User: The target is a CarD-like/TRCF RNAP-interacting domain-containing protein from Thomasclavelia, possibly just one domain of it.

Target sequence: MYKINDYIIHKNNHLYQIIAIHNHTCILTTWQTNETIITNITELVRKVITASEMEEIVERIPYIRTLNITSERYRQELYQKSLDKYDEVEWIKLIKTIYIRHQKKQTQNYELKYFKAAKNIFHEEISLLLNIPLPKIETYIKQKILEN

Starting minibinder, 93 residues: MSELVRRAERILRARFEAIVETLPGLSPAERLRRLRRLVEELRREHPEVSITLIPFSPRRVIVVFPLEDALFYAQIIFSADGREVSLTFRAPN

Predicted complex (target, then binder):
Amino acid sequence: MYKINDYIIHKNNHLYQIIAIHNHTCILTTWQTNETIITNITELVRKVITASEMEEIVERIPYIRTLNITSERYRQELYQKSLDKYDEVEWIKLIKTIYIRHQKKQTQNYELKYFKAAKNIFHEEISLLLNIPLPKIETYIKQKILEN
Amino acid sequence: MSELVRRAERILRARFEAIVETLPGLSPAERLRRLRRLVEELRREHPEVSITLIPFSPRRVIVVFPLEDALFYAQIIFSADGREVSLTFRAPN
Repeated sequence: MYKINDYIIHKNNHLYQIIAIHNHTCILTTWQTNETIITNITELVRKVITASEMEEIVERIPYIRTLNITSERYRQELYQKSLDKYDEVEWIKLIKTIYIRHQKKQTQNYELKYFKAAKNIFHEEISLLLNIPLPKIETYIKQKILEN
Repeated sequence: MSELVRRAERILRARFEAIVETLPGLSPAERLRRLRRLVEELRREHPEVSITLIPFSPRRVIVVFPLEDALFYAQIIFSADGREVSLTFRAPN
């Protein structure tokens, strides 16, 4: 059940705050910018996790394994399926997978959008939950990815 | 969407378009006071609309208008110096 002021994840892979609910319609706004949208409540996926849960996930980043992709033919489909899970661990797997491929100069142009999508929503959620300014999160997460 | 909702939308949009022309240069307190006054007038004129004013920050105000099955809003954003104001008025399609 959703309530006014809840922070939620939308199917468009962005994080919003609920500012109004009427019948099956919601008004959503971004908590760090001025973007406001009207959406059907069925387009909401879930509430954000707790700050404590995010702290545990961040500490686990060095130990989270990359996506296991056995065929290049299916790479883009598997990236999309991973995004469609709307899950913090899956976002980390995507970010690490593409980061490592970039270091090996193996990335293709289409991978950039998945990398950006996973990073943007994960960083927004961290910024909200852990009260870290958005510009500082890139470096902090990169250090966690490179640990070990 | 019913004719009642369409008429309310037109009236509300026109009222917010008019008031935002008067807000540039006013202090945050003065412009919020004017917006609150407008909302009170609209509540009296249109008791069928449940109007909620949300002063998100000194520079960002959102007003929400549920009516029948429709939900629409006005978002009013002020520049840092208060000399520029933008209005976004949205209704469902």

What is the site like?

Model: The binder's strands meet target strands bearing Ile19, Ile27 and Ile38, alongside polar residues such as His22, Asn34 and Thr36. All structures and outcomes here are computed, not measured. Each trial is compared with the parent, the best design so far.

User: In your opinion, does F56M+R60N+Y73L push affinity up or down?

Model: Down, by prediction. Binder Arg60 hydrogen-bonds to target Thr29, Thr33, Asn34 and Thr36, whereas the shorter asparagine reaches only Asn34. Binder Leu73 loses target Thr36, and position 56 shifts from target Thr29 to Ile19. The thinner polar network probably contributes.

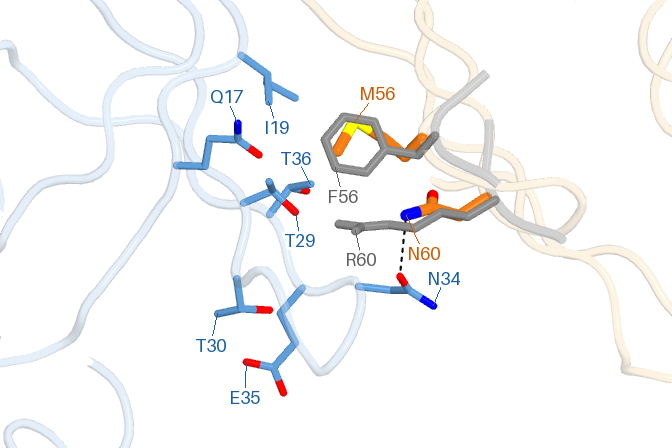
R60N and F56M near target Ile19, Thr29 and Asn34, with old side chains gray, new ones orange and target residues blue. Only one of the repeated predictions is pictured each time, with dashes for its possible hydrogen bonds; the description keeps to bonds found in a majority of the models.

User: If we swap in F72Y+Y73L+R90K, does the binder hold on any differently?

Model: Yes, its predicted hold weakens. Binder Tyr72 stays marginal and Lys90 gains a hydrogen bond to target Thr36's backbone, but binder Leu73 again loses that threonine. Leucine may cover this patch less well than a ring.

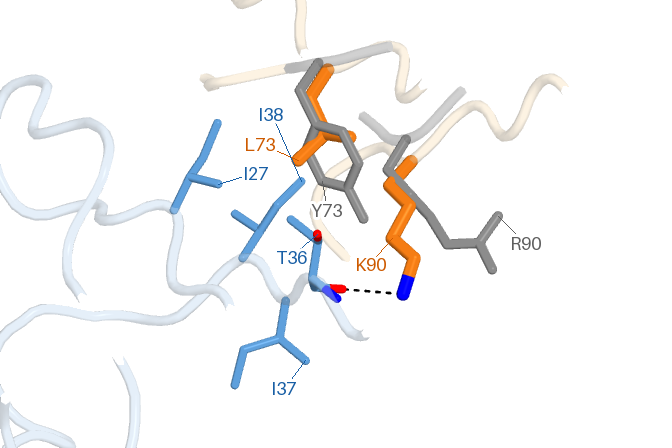
Y73L and R90K with target Ile27, Thr36 and Ile38.

User: Does the R60E+E68D+Q75M variant lose affinity?

Model: Yes, a large loss is predicted, with no reliable placement on the target. Reversing binder Arg60's charge and removing Gln75's amide plausibly disrupts their hydrogen bonds around target Asn34 and Thr36.

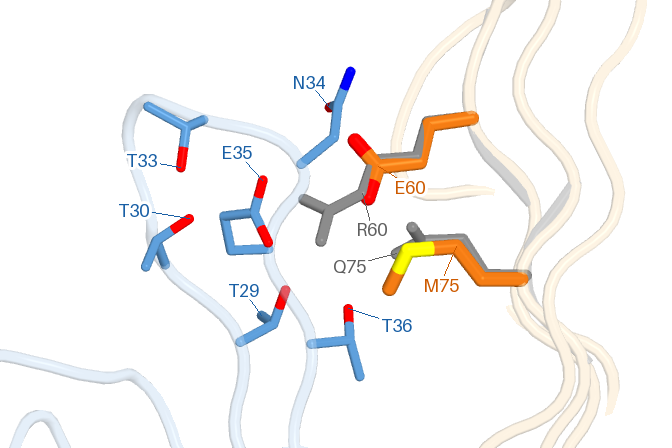
R60E and Q75M laid onto the parent's pose, near target Thr29, Asn34 and Thr36.

User: With V64A+Y73S, would the complex be more or less stable?

Model: Far less stable, as modelled, and its arrangement is uncertain. Binder Val64 and Tyr73 both rest against target Ile27 in the parent, so shrinking them probably uncovers hydrophobic surface.

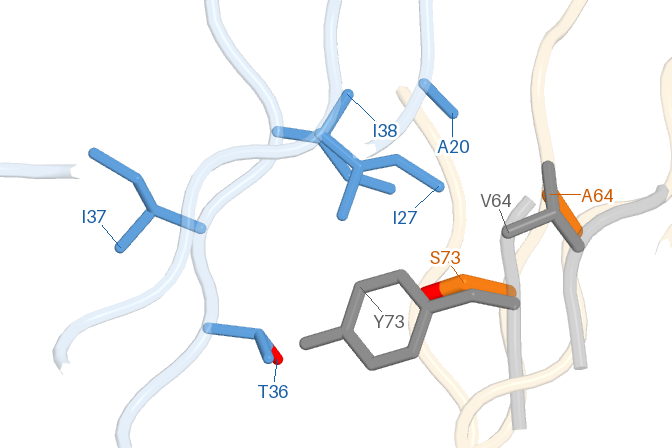
Y73S and V64A beside target Ala20, Ile27 and Ile38.

User: If we make I77T+A91Y, do we lose affinity?

Model: Yes, predicted affinity falls sharply, leaving no trustworthy pose. In the parent, Ile77 lies against target Asn34, while binder Ala91 grazes target Ile38. Either added polarity at 77 or bulk at 91 could be responsible.

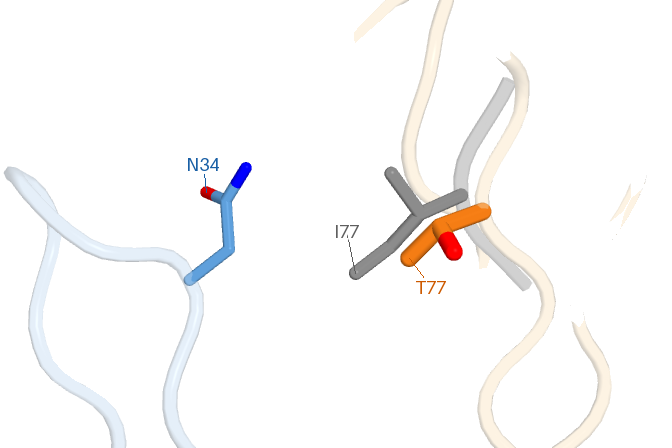
I77T beside target Asn34.

User: Would you expect I62L+L71Y to move affinity up or down?

Model: Far down, in a prediction that cannot settle the binder's position. Binder Ile62 originally meets target Ile19, and binder Leu71 nestles among target Ala20, His22, Thr25, Cys26 and Ile27. Tyrosine may fit that niche poorly.

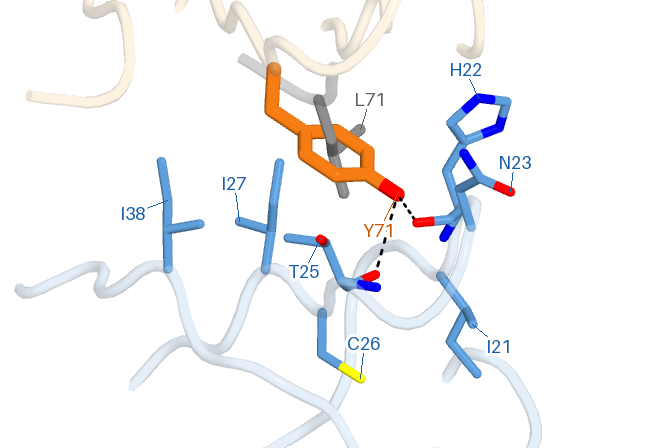
L71Y among target His22, Thr25 and Ile27.

User: Does swapping in I54L+F56L+L71F change the binder's hold?

Model: Yes, the modelled hold loosens. Binder Leu54 and Leu56 meet target Ile19, and binder Phe71 adds target Ile21. However, binder Arg60 and Asp69 lose hydrogen bonds to target Thr36 and Asn23 respectively, and binder Tyr73's bond moves from that threonine's backbone to its side chain. The larger residue at 71 may nudge the interface out of alignment.

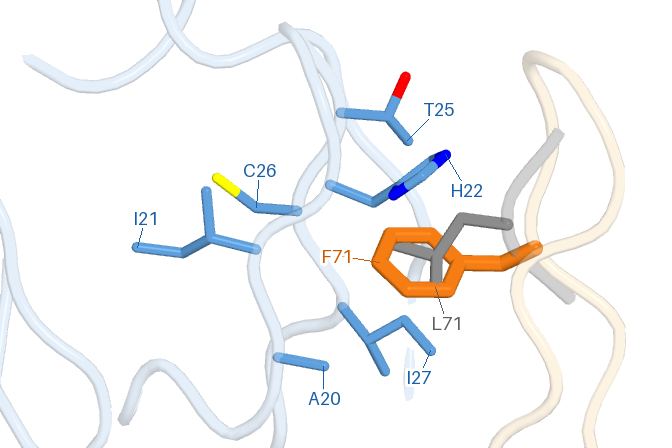
L71F with target Ala20, Ile21, His22 and Ile27.

User: Does the R60Q+L71V+A91G variant lose affinity?

Model: Yes, the computed loss is large, and no dependable pose emerges. Glutamine lacks binder Arg60's reach and charge, valine may underfill Leu71's niche, and glycine can destabilize a strand. Their effects cannot be separated.

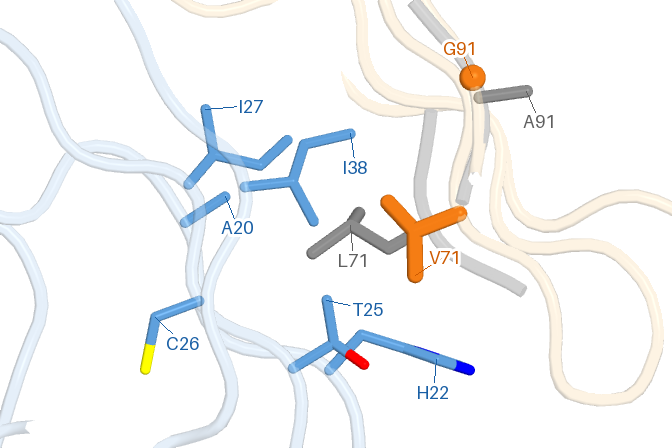
L71V and A91G near target His22, Ile27 and Ile38.

User: Would D69E+A91K make the complex more or less stable?

Model: Much less stable, by prediction, with the new contacts unresolved. Binder Asp69 starts out hydrogen-bonded to target Asn23, and binder Ala91 skims target Ile38. Longer side chains might be hard to accommodate at either spot.

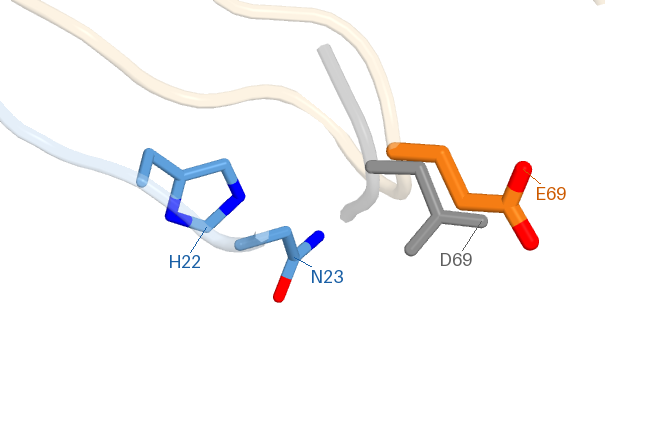
D69E beside target His22 and Asn23.

User: If we make E68Y+Q75G, do we lose affinity?

Model: Yes, expected affinity falls. Binder residue 68 still bonds to target His22 through its own backbone. Binder Gly75, though, loses glutamine's hydrogen bonds to target Asn34 and Thr36, a likely cost. Binder Asp69 and Ile77 also lose contacts, while Arg60 gains a bond to target Asn34's backbone.

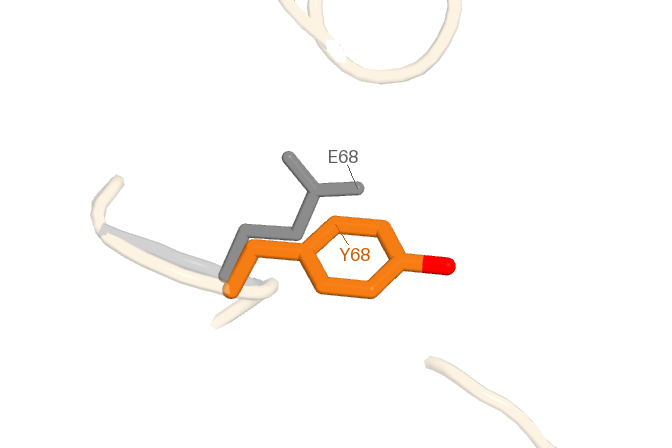
E68Y, with no target residue close enough to draw.

User: What is your view of I54L+F56L+I62V: affinity up or down?

Model: Neither direction, the prediction suggests, so the parent stays. Binder Leu56 mostly withdraws from target Thr29, but binder Leu54 joins Val62 against target Ile19, and binder Arg60 gains a bond to target Glu35's backbone. These shifts may offset each other.

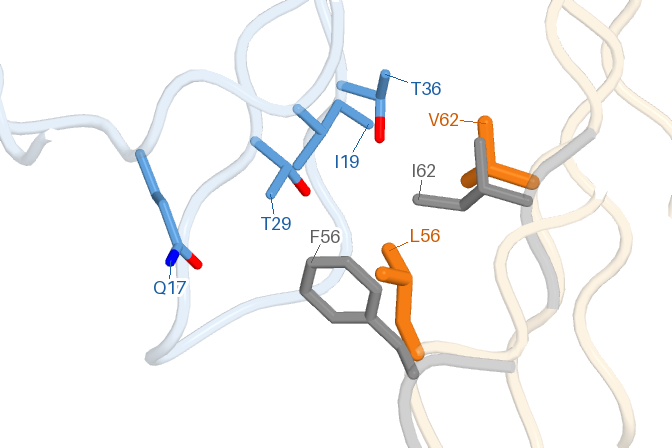
I62V and F56L near target Ile19 and Thr29.

User: With E68A+L71Y+A91Y swapped in, does the binder hold on differently?

Model: Yes, its predicted hold is far weaker, without a credible pose. Since binder Glu68 contacts target His22 through its own backbone, the bulky tyrosines at binder positions 71 and 91 are the likelier causes.

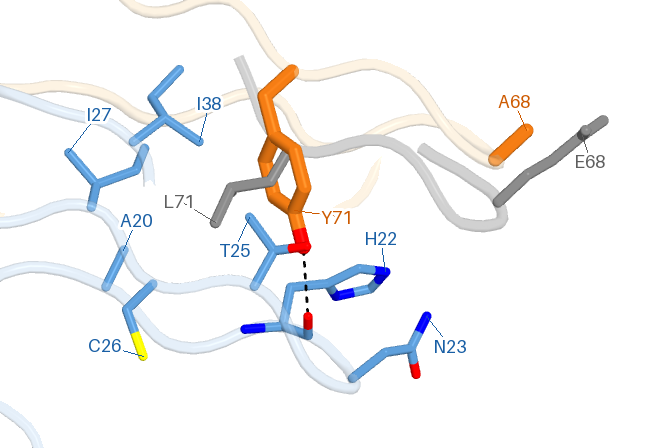
L71Y and E68A near target His22, Asn23 and Ile27.

User: Does the L67F+Y73F variant lose affinity?

Model: No, it gains predicted affinity and becomes the parent. Binder Phe73 still covers target Ile27, Thr36 and Ile38, without tyrosine's bond to the Thr36 backbone. Binder Phe67, like leucine, only brushes target His22, and binder Asp69 loses its bond to target Asn23. The ring at 73 seems more important than the hydroxyl, though neither substitution is isolated.

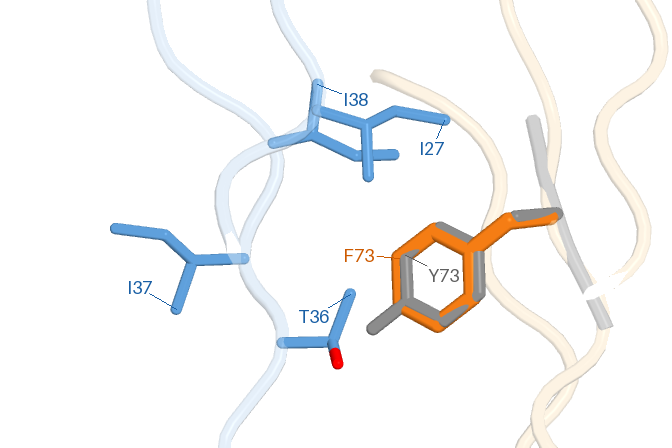
Y73F against target Ile27, Thr36 and Ile38.

User: If F56K+P66A+P92N goes into this parent, is the complex more or less stable?

Model: More stable, as computed, so all three carry forward. Binder Lys56 trades contact with target Thr29 and Trp31 for a hydrogen bond to Gln17. Binder Ala66 keeps proline's contact with target His22. Binder residue 92, previously marginal, now hydrogen-bonds to target Thr25 and leans on Ile38. The new polar pairings may explain the gain.

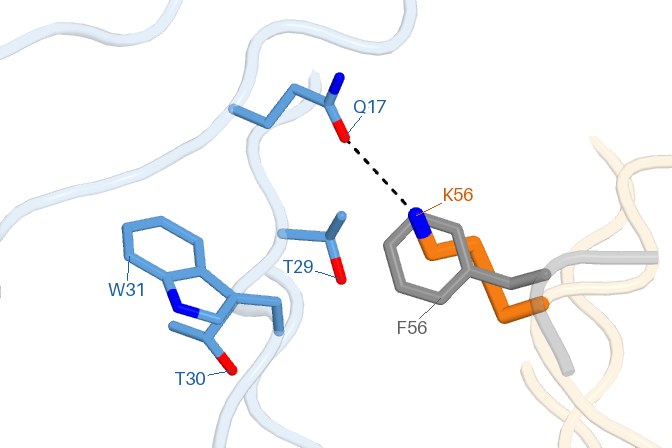
F56K with target Gln17, Thr29 and Trp31.

User: Do you think I54H+V64T pushes affinity up or down?

Model: Neither, it seems from the prediction, and the parent is retained. Binder His54 keeps contact with target Ile19. Binder Thr64, shaped much like valine, keeps target Ala20 and Ile27 and adds Ile19.

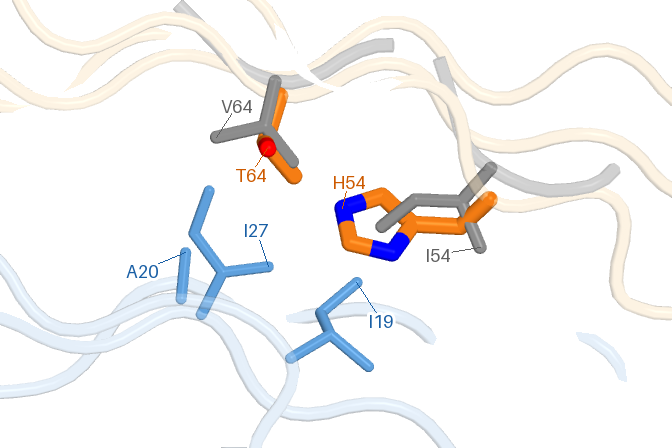
V64T and I54H beside target Ile19, Ala20 and Ile27.

User: If we swap in I54H+F72W+I77V, does the hold change?

Model: Not really; the modelled hold is similar, and the parent stays. Binder Val77 preserves contact with target Asn34, and binder Trp72 remains peripheral. Binder His54 eases away from target Ile19 and binder Leu71 loses target Ala20, apparently at little net cost.

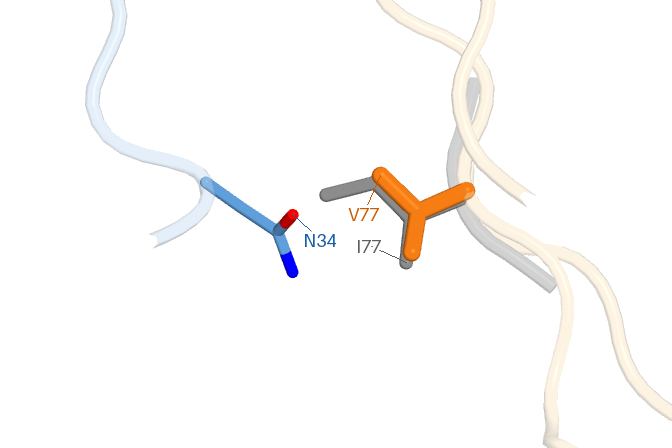
I77V beside target Asn34.

User: Which design is best overall, and what does this target want?

Model: The best carries F56K+P66A+L67F+Y73F+P92N and is predicted to bind far better than the start, with a confidently modelled interface.

Its sequence: MSELVRRAERILRARFEAIVETLPGLSPAERLRRLRRLVEELRREHPEVSITLIPKSPRRVIVVFAFEDALFFAQIIFSADGREVSLTFRANN

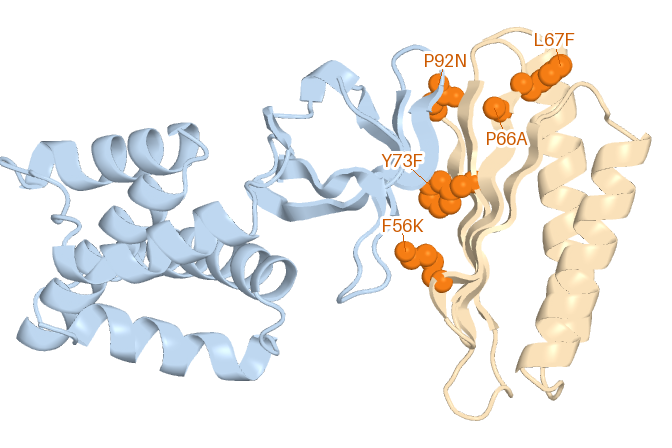
The final complex, with the target pale blue, the binder pale orange and side chains that differ from the start as orange spheres.

Substitutions come in groups, so preferences at single positions are inferences. The predictions favor a hydrophobic centre over target Ile27: leucine at binder position 71, an aromatic ring at 73 and a valine-sized residue at 64. Branched aliphatic residues at binder positions 62 and 77 suit target Ile19 and Asn34.

Around that centre, they favor binder Arg60 and Gln75 bonding to the target's Asn34 to Thr36 stretch, and binder Lys56 and Asn92 reaching target Gln17 and Thr25. Binder position 54 tolerates variety. The predictions discourage shortening binder Arg60, removing Gln75's amide, resizing Leu71, dropping the ring at 73 or replacing Ala91, although that alanine's slight contact does not explain its apparent sensitivity.